# Recognition of a helical protein surface by a minibinder

A binder approaching this site faced a mixed chemical problem. It had to cover methionine, isoleucine and phenylalanine side chains on the target's helices, accommodate charged groups beside them, and replace the water around the backbone of a connecting loop. The target was a protein chain listed under the name "PROTEIN/RNA Complex, archaeal, ribosomal, 50S", and the binder was a helical protein of 90 residues.

Target sequence: MRLIDADKIVEVAEHAYGEWNKAMAAAEGRQINRCFKMQELCKAVKGIADDCPTIDPESLRPTAHWITDSSDSTNVVCSACNAISFAAYNFCPHCGKRMVNTDD

Starting binder: PSEAVRLQVRAIELNNRGDKRSSREAIEYGRRAIRLKGDDDLFEELKSKADDDEVNLALKYFAYMINQKDPEKGERYFREVEEVQRRRRQ

The predicted pose of the binder on its target:
């Protein structure tokens, strides 16, 4: 999976649109059609960026899982940092990783 | 300037804003201008008043709009627009 910054893409597209506006004042012949076609391209790029789904940054947080010792079922251990916890919290209170179920 | 020319000037003003809503409105204003006067009559008036910078931009945009629907007519319009630019440079 490759992530992109849609706000940066929009910024670039809007800047380019404005530059084609400036070029239009001096445009003659085939450059007239080119300027407007490039503006349509800028609008299409912006539209694609605006339609992209937003990803929750927390879904990208590194993960671990709780380990239960078969001989001592009152505690759990973080698989990443080995910290002992009295409860299976949603995040490891020691290393901050998001705790997930390995069976699901 | 006729209402059709004022609508075409508004169309290029909206196109220059670059946002999606303004771009849709730009197309609609251009269509309204054509309905009022017809493309050939509107084009001739735009050319005759193209000493005004805003009308000159409206003229360029009109040629582009026509070129998208009718490439042969659009090419003829672009050649005539080039003549207008030459006269403006004097």
């Amino acid at each position: 999976m490759r992530l992109i910054d849609a706000d940066k893409i929009v910024e670039v597209a809007e800047h380019a649109y404005g530059e084609w506006n400036k070029a239009m004042a001096a445009a003659e012949g085939r450059q007239i059609n080119r300027c407007f076609k490039m503006q349509e391209l800028c609008k299409a790029v912006k539209g694609i960026a605006d339609d992209c789904p937003t990803i929750d940054p927390e879904s990208l947080r590194p993960t671990a899982h709780w380990i239960t010792d078969s001989s001592d079922s009152t505690n759990v251990v973080c698989s990443a940092c080995n910290a002992i916890s009295f409860a299976a919290y949603n995040f490891c209170p020691h290393c901050g990783k998001r705790m997930v179920n390995t069976d699901d | 300037p006729s209402e059709a020319v004022r609508l075409q000037v508004r169309a290029i003003e909206l196109n220059n804003r670059g946002d999606k809503r303004s771009s849709r409105e730009a197309i609609e204003y251009g269509r309204r201008a054509i309905r009022l006067k017809g493309d050939d009559d509107l084009f001739e008036e735009l050319k005759s008043k193209a000493d005004d910078d805003e009308v000159n931009l409206a003229l360029k945009y009109f040629a582009y709009m026509i070129n998208q629907k009718d490439p042969e007519k659009g090419e003829r319009y672009f050649r005539e627009v080039e003549e207008v630019q030459r006269r403006r440079r004097q």

All structures and outcomes were computed, and no binding was measured.

In the starting model, helix 1 of the binder lay against target Tyr17, Asn21 and Phe36. Helix 4 covered target Met24, Ile32 and Phe36, while helix 5 reached the target's loop at Glu28. This design was the first lead, and each candidate was made from the current lead and compared with it.

1. The first candidate carried alanine in place of Asn67 and glutamine in place of Glu82, residues that had only grazed target Asn33 and Gly29, respectively. Predicted affinity declined sharply. No reliable complex emerged, and the slight original contacts did not explain the loss.

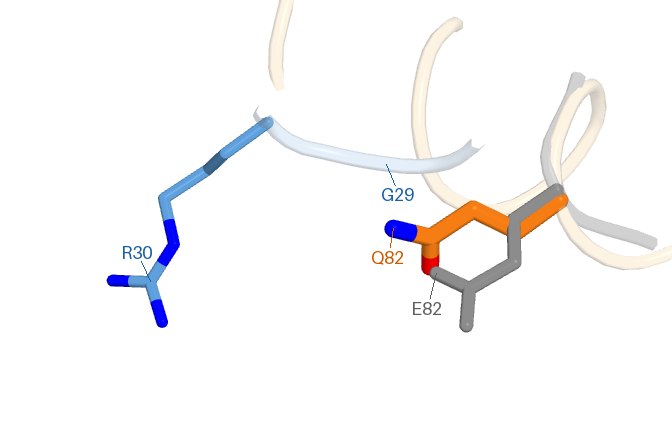
Glutamine (orange) in place of Glu82 (gray), overlaid on the earlier pose, with target Gly29 and Arg30 in blue. Each close-up shows one of several predicted models, with close polar atoms joined by dashes; the description keeps to bonds found in a majority of the models.

2. Tryptophan was put in place of Leu57, which rested on target Met24, and isoleucine in place of Arg89, which formed a salt bridge with target Glu28. The candidate was expected to bind more weakly. The indole reached both Met24 and Asn21 of the target, but the salt bridge disappeared and binder Asn16 lost its hold on that asparagine. Either disturbance could have been responsible.

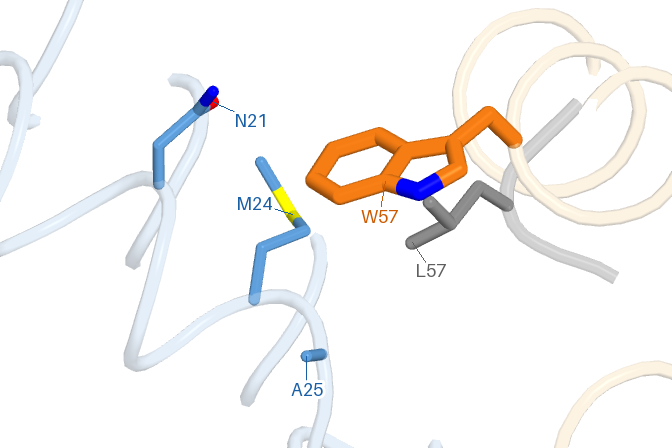
Tryptophan in place of Leu57, with target Asn21, Met24 and Ala25.

3. Arginine in place of Lys20 altered a helix 2 position with no lasting target contact. The affinity prediction went down. The arginine lay against target Gly47 and paired with target Asp51, apparent gains that left the result unexplained.

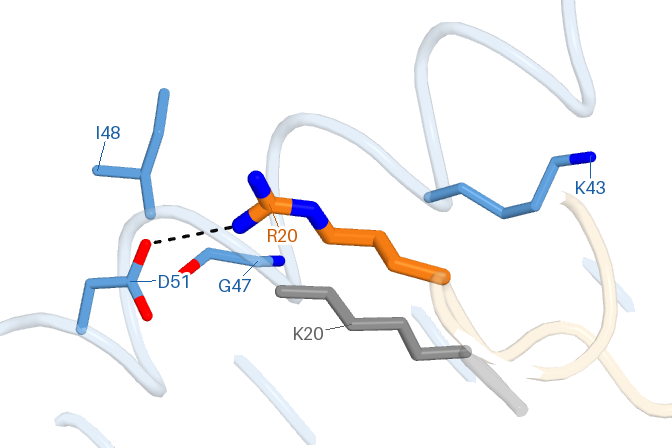
Arginine in place of Lys20, with target Lys43, Gly47, Ile48 and Asp51.

4. Helix 4 received lysine in place of Glu54 and valine in place of Asn56, neither of which had steadily touched the target. The pair strengthened the modelled interaction, and this candidate became the current lead. The new residues also stayed off the target, although binder Gln85 gained a hydrogen bond to the backbone of target Ala27. An indirect effect on charge or helix positioning was plausible.

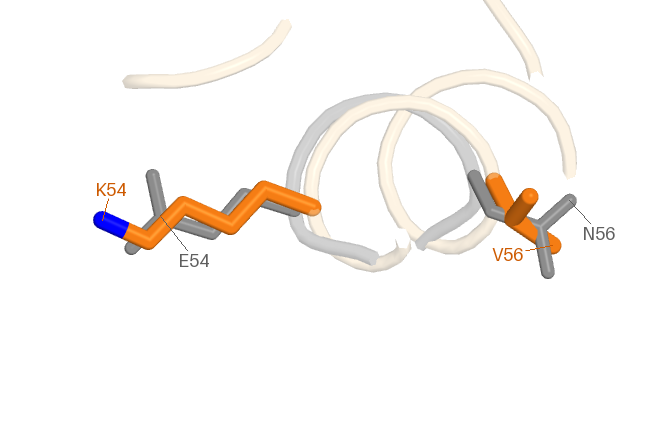
Lysine in place of Glu54 and valine in place of Asn56, with no target residue near enough to draw.

5. This candidate had glutamate in place of both Asp39, which lay off the interface, and Gln85, which bonded to the backbone of target Ala27 and leaned on target Glu28. Computed binding deteriorated greatly. Binder Glu85 kept only glancing contacts, perhaps because a carboxylate cannot donate a hydrogen bond and would repel the target's glutamate.

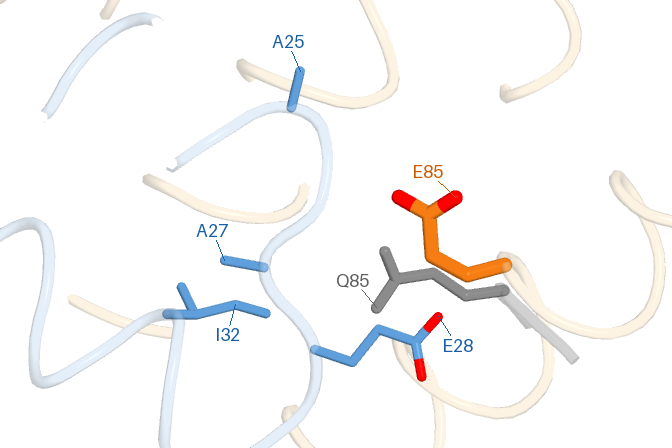
Glutamate in place of Gln85, with target Ala25, Ala27, Glu28 and Ile32.

6. Tyrosine stood in place of Asn16, a partner of target Asn21, and isoleucine in place of Tyr64, which covered target Asn33, Phe36 and Lys37. The predicted effect was strongly unfavorable. The binder could not be placed with confidence. Isoleucine may have covered too little of the helix, or the new tyrosine may have been too bulky.

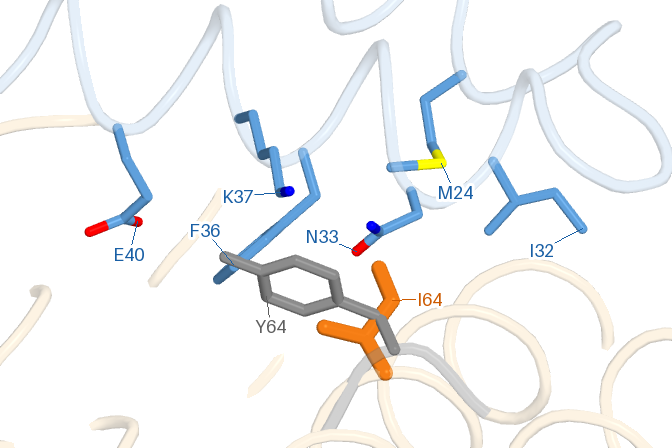
Isoleucine in place of Tyr64, with target residues including Asn33, Phe36 and Lys37.

7. Valine in place of Gly18, a loop residue skimming target Tyr17 and Lys43, accompanied tyrosine in place of Lys60. Binder Lys60 had lain across target Ile32 and hydrogen-bonded to the backbone of target Met24, Ala25 and Ala27. Modelled affinity fell steeply, and no dependable pose remained. A phenol probably could not replace an ammonium group among the carbonyls at a helix end, though valine might also have strained the loop.

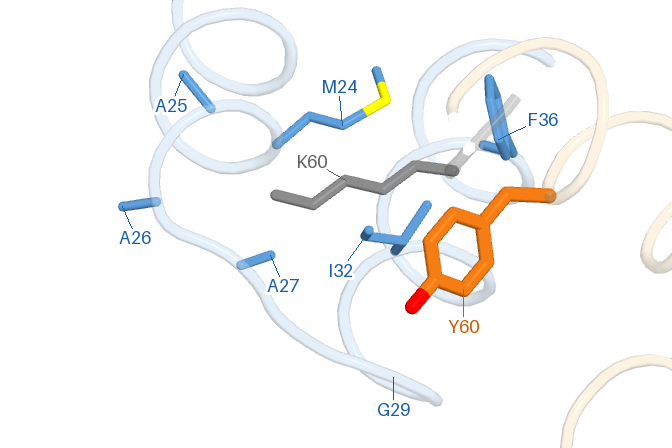
Tyrosine in place of Lys60, with target residues including Met24, Ala25, Ala27 and Ile32.

8. Glutamate returned in place of Lys54, which had no steady partner, and glycine went in place of Asn67, which brushed target Asn33. Much weaker binding was expected. Neither new residue engaged the target, so contacts offered little explanation. Glycine may have loosened helix 4, and the reversion may have undone an earlier benefit.

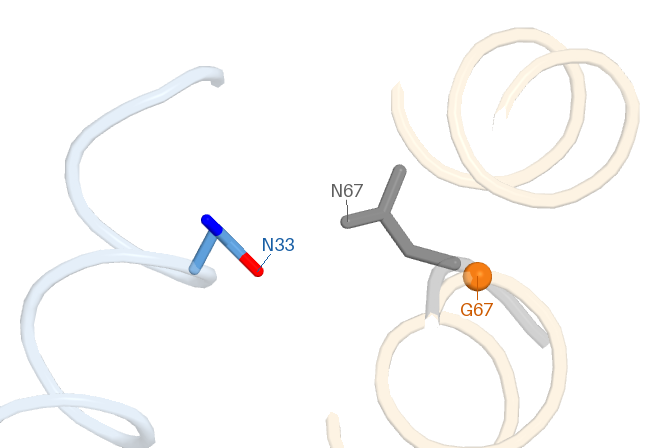
Glycine in place of Asn67, with target Asn33.

9. Arginine was placed at position 60 in place of the lysine that bonded to the target backbone, with alanine in place of Gln68, which bonded to target Asn33. The affinity prediction dropped far below that of the current lead. No trustworthy pose was obtained. The broad guanidinium may have suited the site poorly, but its effect could not be separated from removal of the amide.

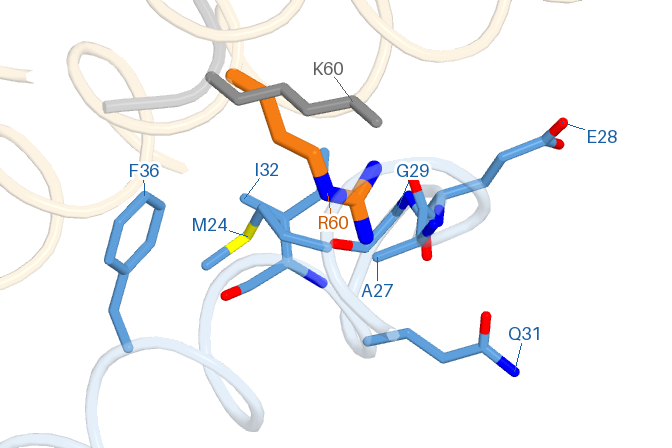
Arginine in place of Lys60, overlaid on the earlier pose, with target residues including Met24, Ala27 and Ile32.

10. Arginine in place of Ile12 and asparagine in place of Ser23 changed residues resting on target Phe36 and Lys43, respectively. Together they weakened the modelled interaction. Both positions kept their partners, and the arginine also bonded to target Asn21. However, binder Asn16 lost that same partner and binder Asn15 lost target Gln39, suggesting that new polar contacts had displaced better ones.

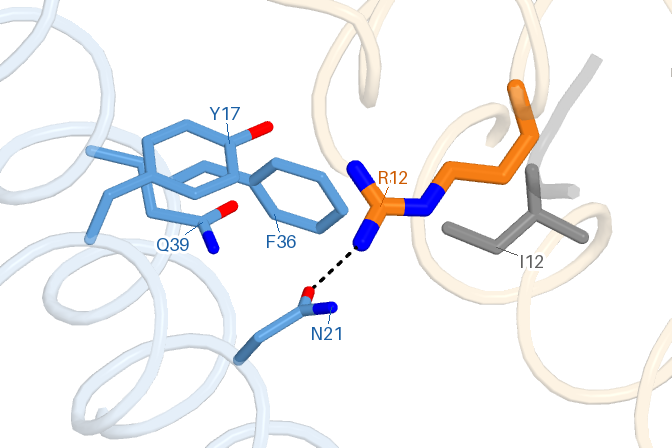
Arginine in place of Ile12, with target Tyr17, Asn21, Phe36 and Gln39.

11. Tryptophan in place of the backbone-binding Lys60 was combined with leucine in place of Phe78, which covered target Ile32 and Asn33. Predicted binding deteriorated severely. The complex was too uncertain to interpret, although a bulky indole seemed unlikely to reproduce the lysine's hydrogen bonds.

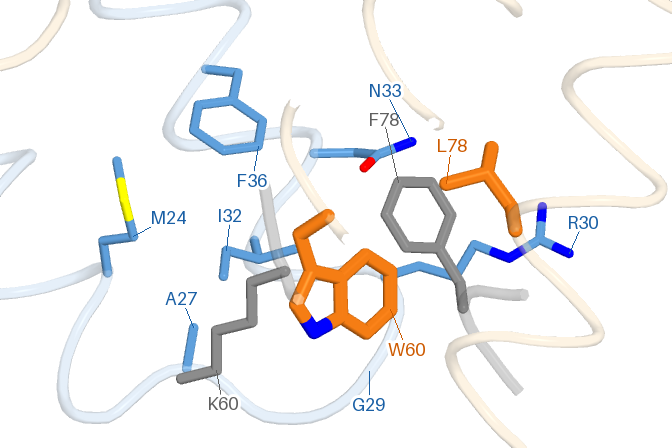
Tryptophan in place of Lys60 and leucine in place of Phe78, with target residues including Met24, Ile32 and Asn33.

12. Histidine went in place of Tyr64, which lay over target Asn33, Phe36 and Lys37, and tyrosine in place of Glu82, which sat near the like charge of target Glu28. The computed effect was highly unfavorable, with no well-defined binding mode. As in candidate 6, loss of the large ring at position 64 was a possible cause, but it was not tested alone.

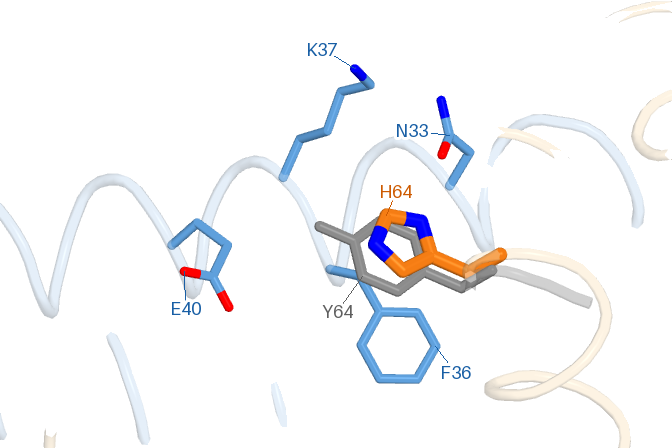
Histidine in place of Tyr64, with target Asn33, Phe36, Lys37 and Glu40.

13. The sole substitution was methionine in place of Gln85, the partner of target Ala27 and Glu28. Predicted affinity declined. Methionine preserved the packing against the glutamate but lost the hydrogen bond to the alanine's backbone, implying that the amide contributed more than bulk.

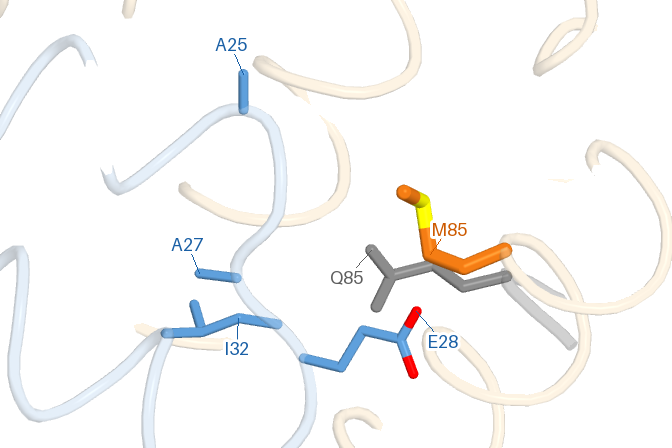
Methionine in place of Gln85, with target Ala25, Ala27, Glu28 and Ile32.

14. Serine was put in place of Asn15, which hydrogen-bonded to target Tyr17 and Gln39, and asparagine in place of Arg89, the counterion of target Glu28. The candidate was expected to bind far more weakly. Serine kept a backbone bond to target Tyr17 and engaged target Lys43, while binder Asn16 left target Asn21 and the salt bridge vanished. The shorter side chain probably rearranged the polar network of helix 1.

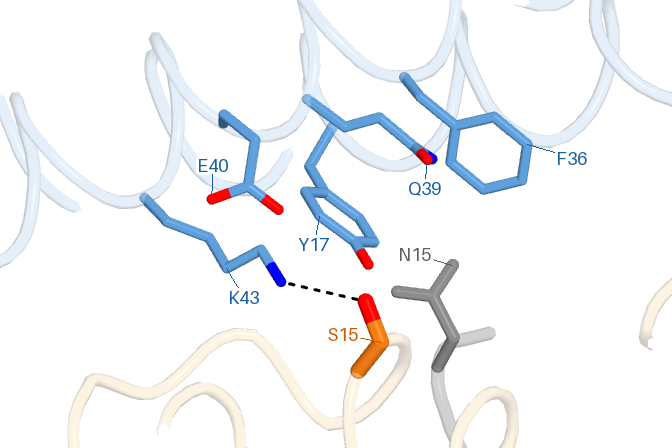
Serine in place of Asn15, with target residues including Tyr17, Gln39 and Lys43.

15. Serine was introduced in place of both Ala50, a loop residue off the interface, and Glu82, the acidic neighbor of target Glu28. The affinity prediction went up, and this candidate became the current lead. Binder Ser50 made no lasting contact, whereas binder Ser82 hydrogen-bonded to the backbone of target Gly29. Exchanging repulsion for a hydrogen bond was a likely reason, although neither substitution was isolated.

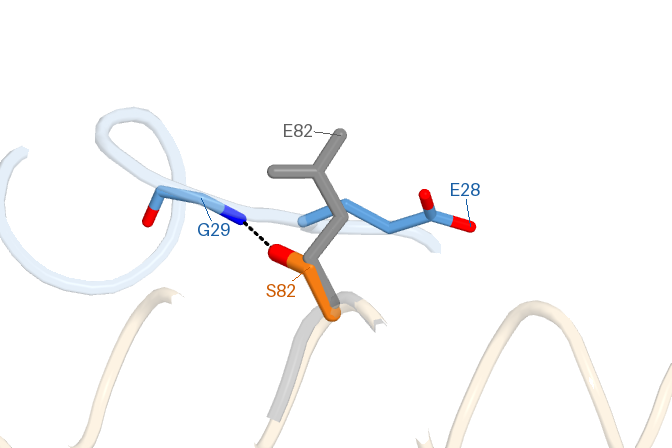
Serine in place of Glu82, with target Glu28 and Gly29.

16. Leucine in place of Ile12 moved a methyl branch in a side chain resting on target Phe36. This greatly weakened the modelled interaction. Leucine made no steady contact, and binder Asn15 and Asn16 lost hydrogen bonds to target Tyr17, Gln39 and Asn21. The shape of isoleucine apparently helped to seat helix 1.

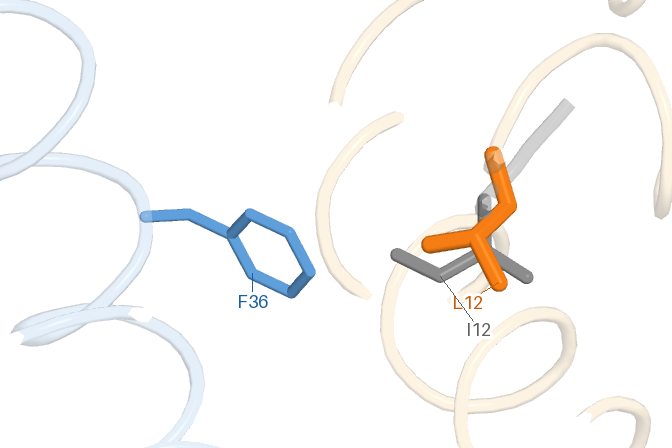
Leucine in place of Ile12, with target Phe36.

17. Glutamine in place of Asn16 lengthened a residue that lay against target Asn21 and bonded to it through the binder's backbone. Predicted binding improved, and the substitution was carried into the current lead. The same contacts persisted at this position, so they did not explain the gain. The longer amide may simply have fitted more comfortably.

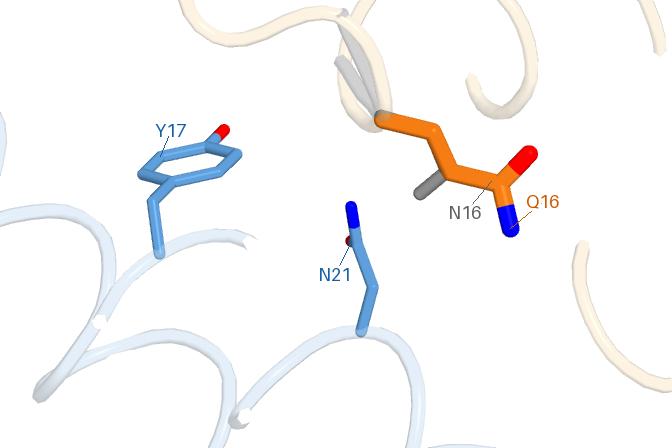
Glutamine in place of Asn16, with target Tyr17 and Asn21.

18. Leucine stood in place of Phe78, which covered target Ile32 and Asn33, and serine in place of Arg89, which paired with target Glu28. The computed effect was about neutral, and the current lead was retained. Leucine settled against target Gly29 and Ile32, while serine made no lasting contact. A new salt bridge between binder Glu75 and target Arg30 may have offset the lost one.

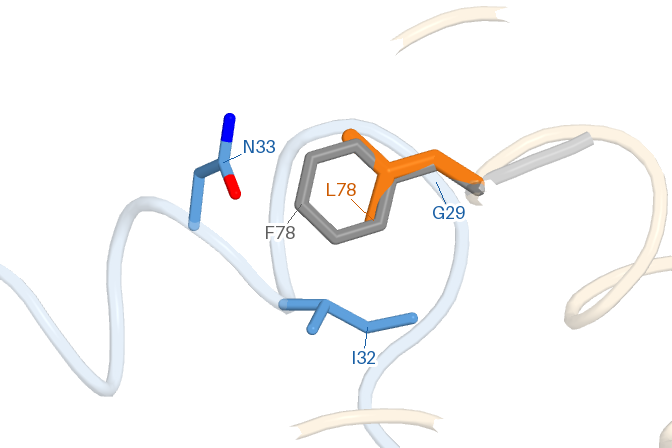
Leucine in place of Phe78, with target Gly29, Ile32 and Asn33.

19. Arginine in place of the backbone-binding Lys60 and methionine in place of Phe78 changed residues that both touched target Ile32. Predicted affinity declined sharply. Both positions kept their partners, yet binder Asn15 and Gln16 lost hydrogen bonds to target Tyr17, Gln39 and Asn21. Accommodating the new side chains may have shifted the binder at the expense of helix 1.

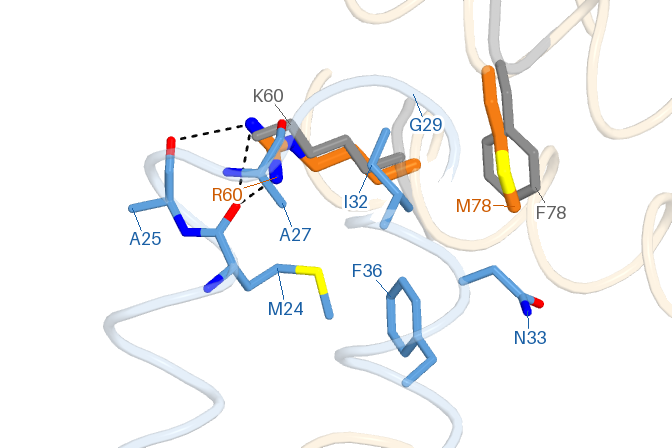
Arginine in place of Lys60 and methionine in place of Phe78, with target residues including Met24, Ala27, Ile32 and Asn33.

The best design was candidate 17, which was predicted to bind far better than the starting binder. It had accumulated Gln16, Ser50, Lys54, Val56 and Ser82.

Final binder: PSEAVRLQVRAIELNQRGDKRSSREAIEYGRRAIRLKGDDDLFEELKSKSDDDKVVLALKYFAYMINQKDPEKGERYFREVSEVQRRRRQ

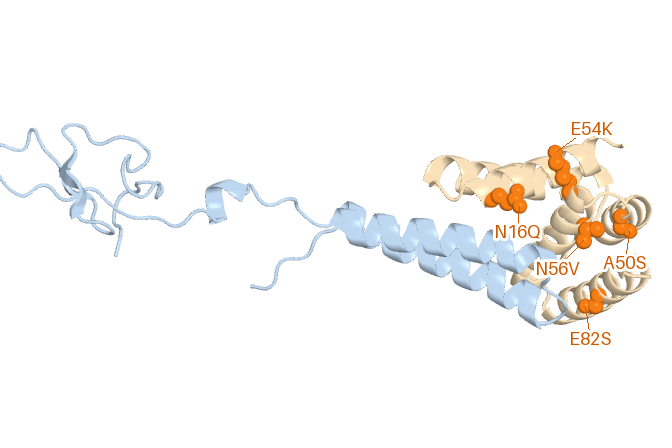
The final complex, with the target in pale blue, the binder in pale orange and the substituted side chains as orange spheres.

The predictions favored a binder that covered the target's nonpolar patch closely. Binder Ile12, Tyr61 and Tyr64 met target Phe36, binder Leu57 met target Met24, and binder Phe78 and Val81 met target Ile32. Shape mattered at position 12, where even leucine was a poor replacement. Lysine appeared best at position 60, bonding to the backbone at the end of a target helix. Every candidate without it fared far worse, although each carried a second substitution.

Around this patch, the predictions favored neutral hydrogen-bonding residues on the binder: Asn15 for target Tyr17 and Gln39, Gln16 for target Asn21, and Ser82 and Gln85 for the target's loop backbone. Binder Phe78 and Arg89 were more negotiable, since leucine and serine together replaced them at little predicted cost. The features to avoid appeared to be acidic side chains near target Glu28, bulkier residues at position 60, smaller ones at position 64, and new contacts gained by disturbing the hydrogen bonds of helix 1.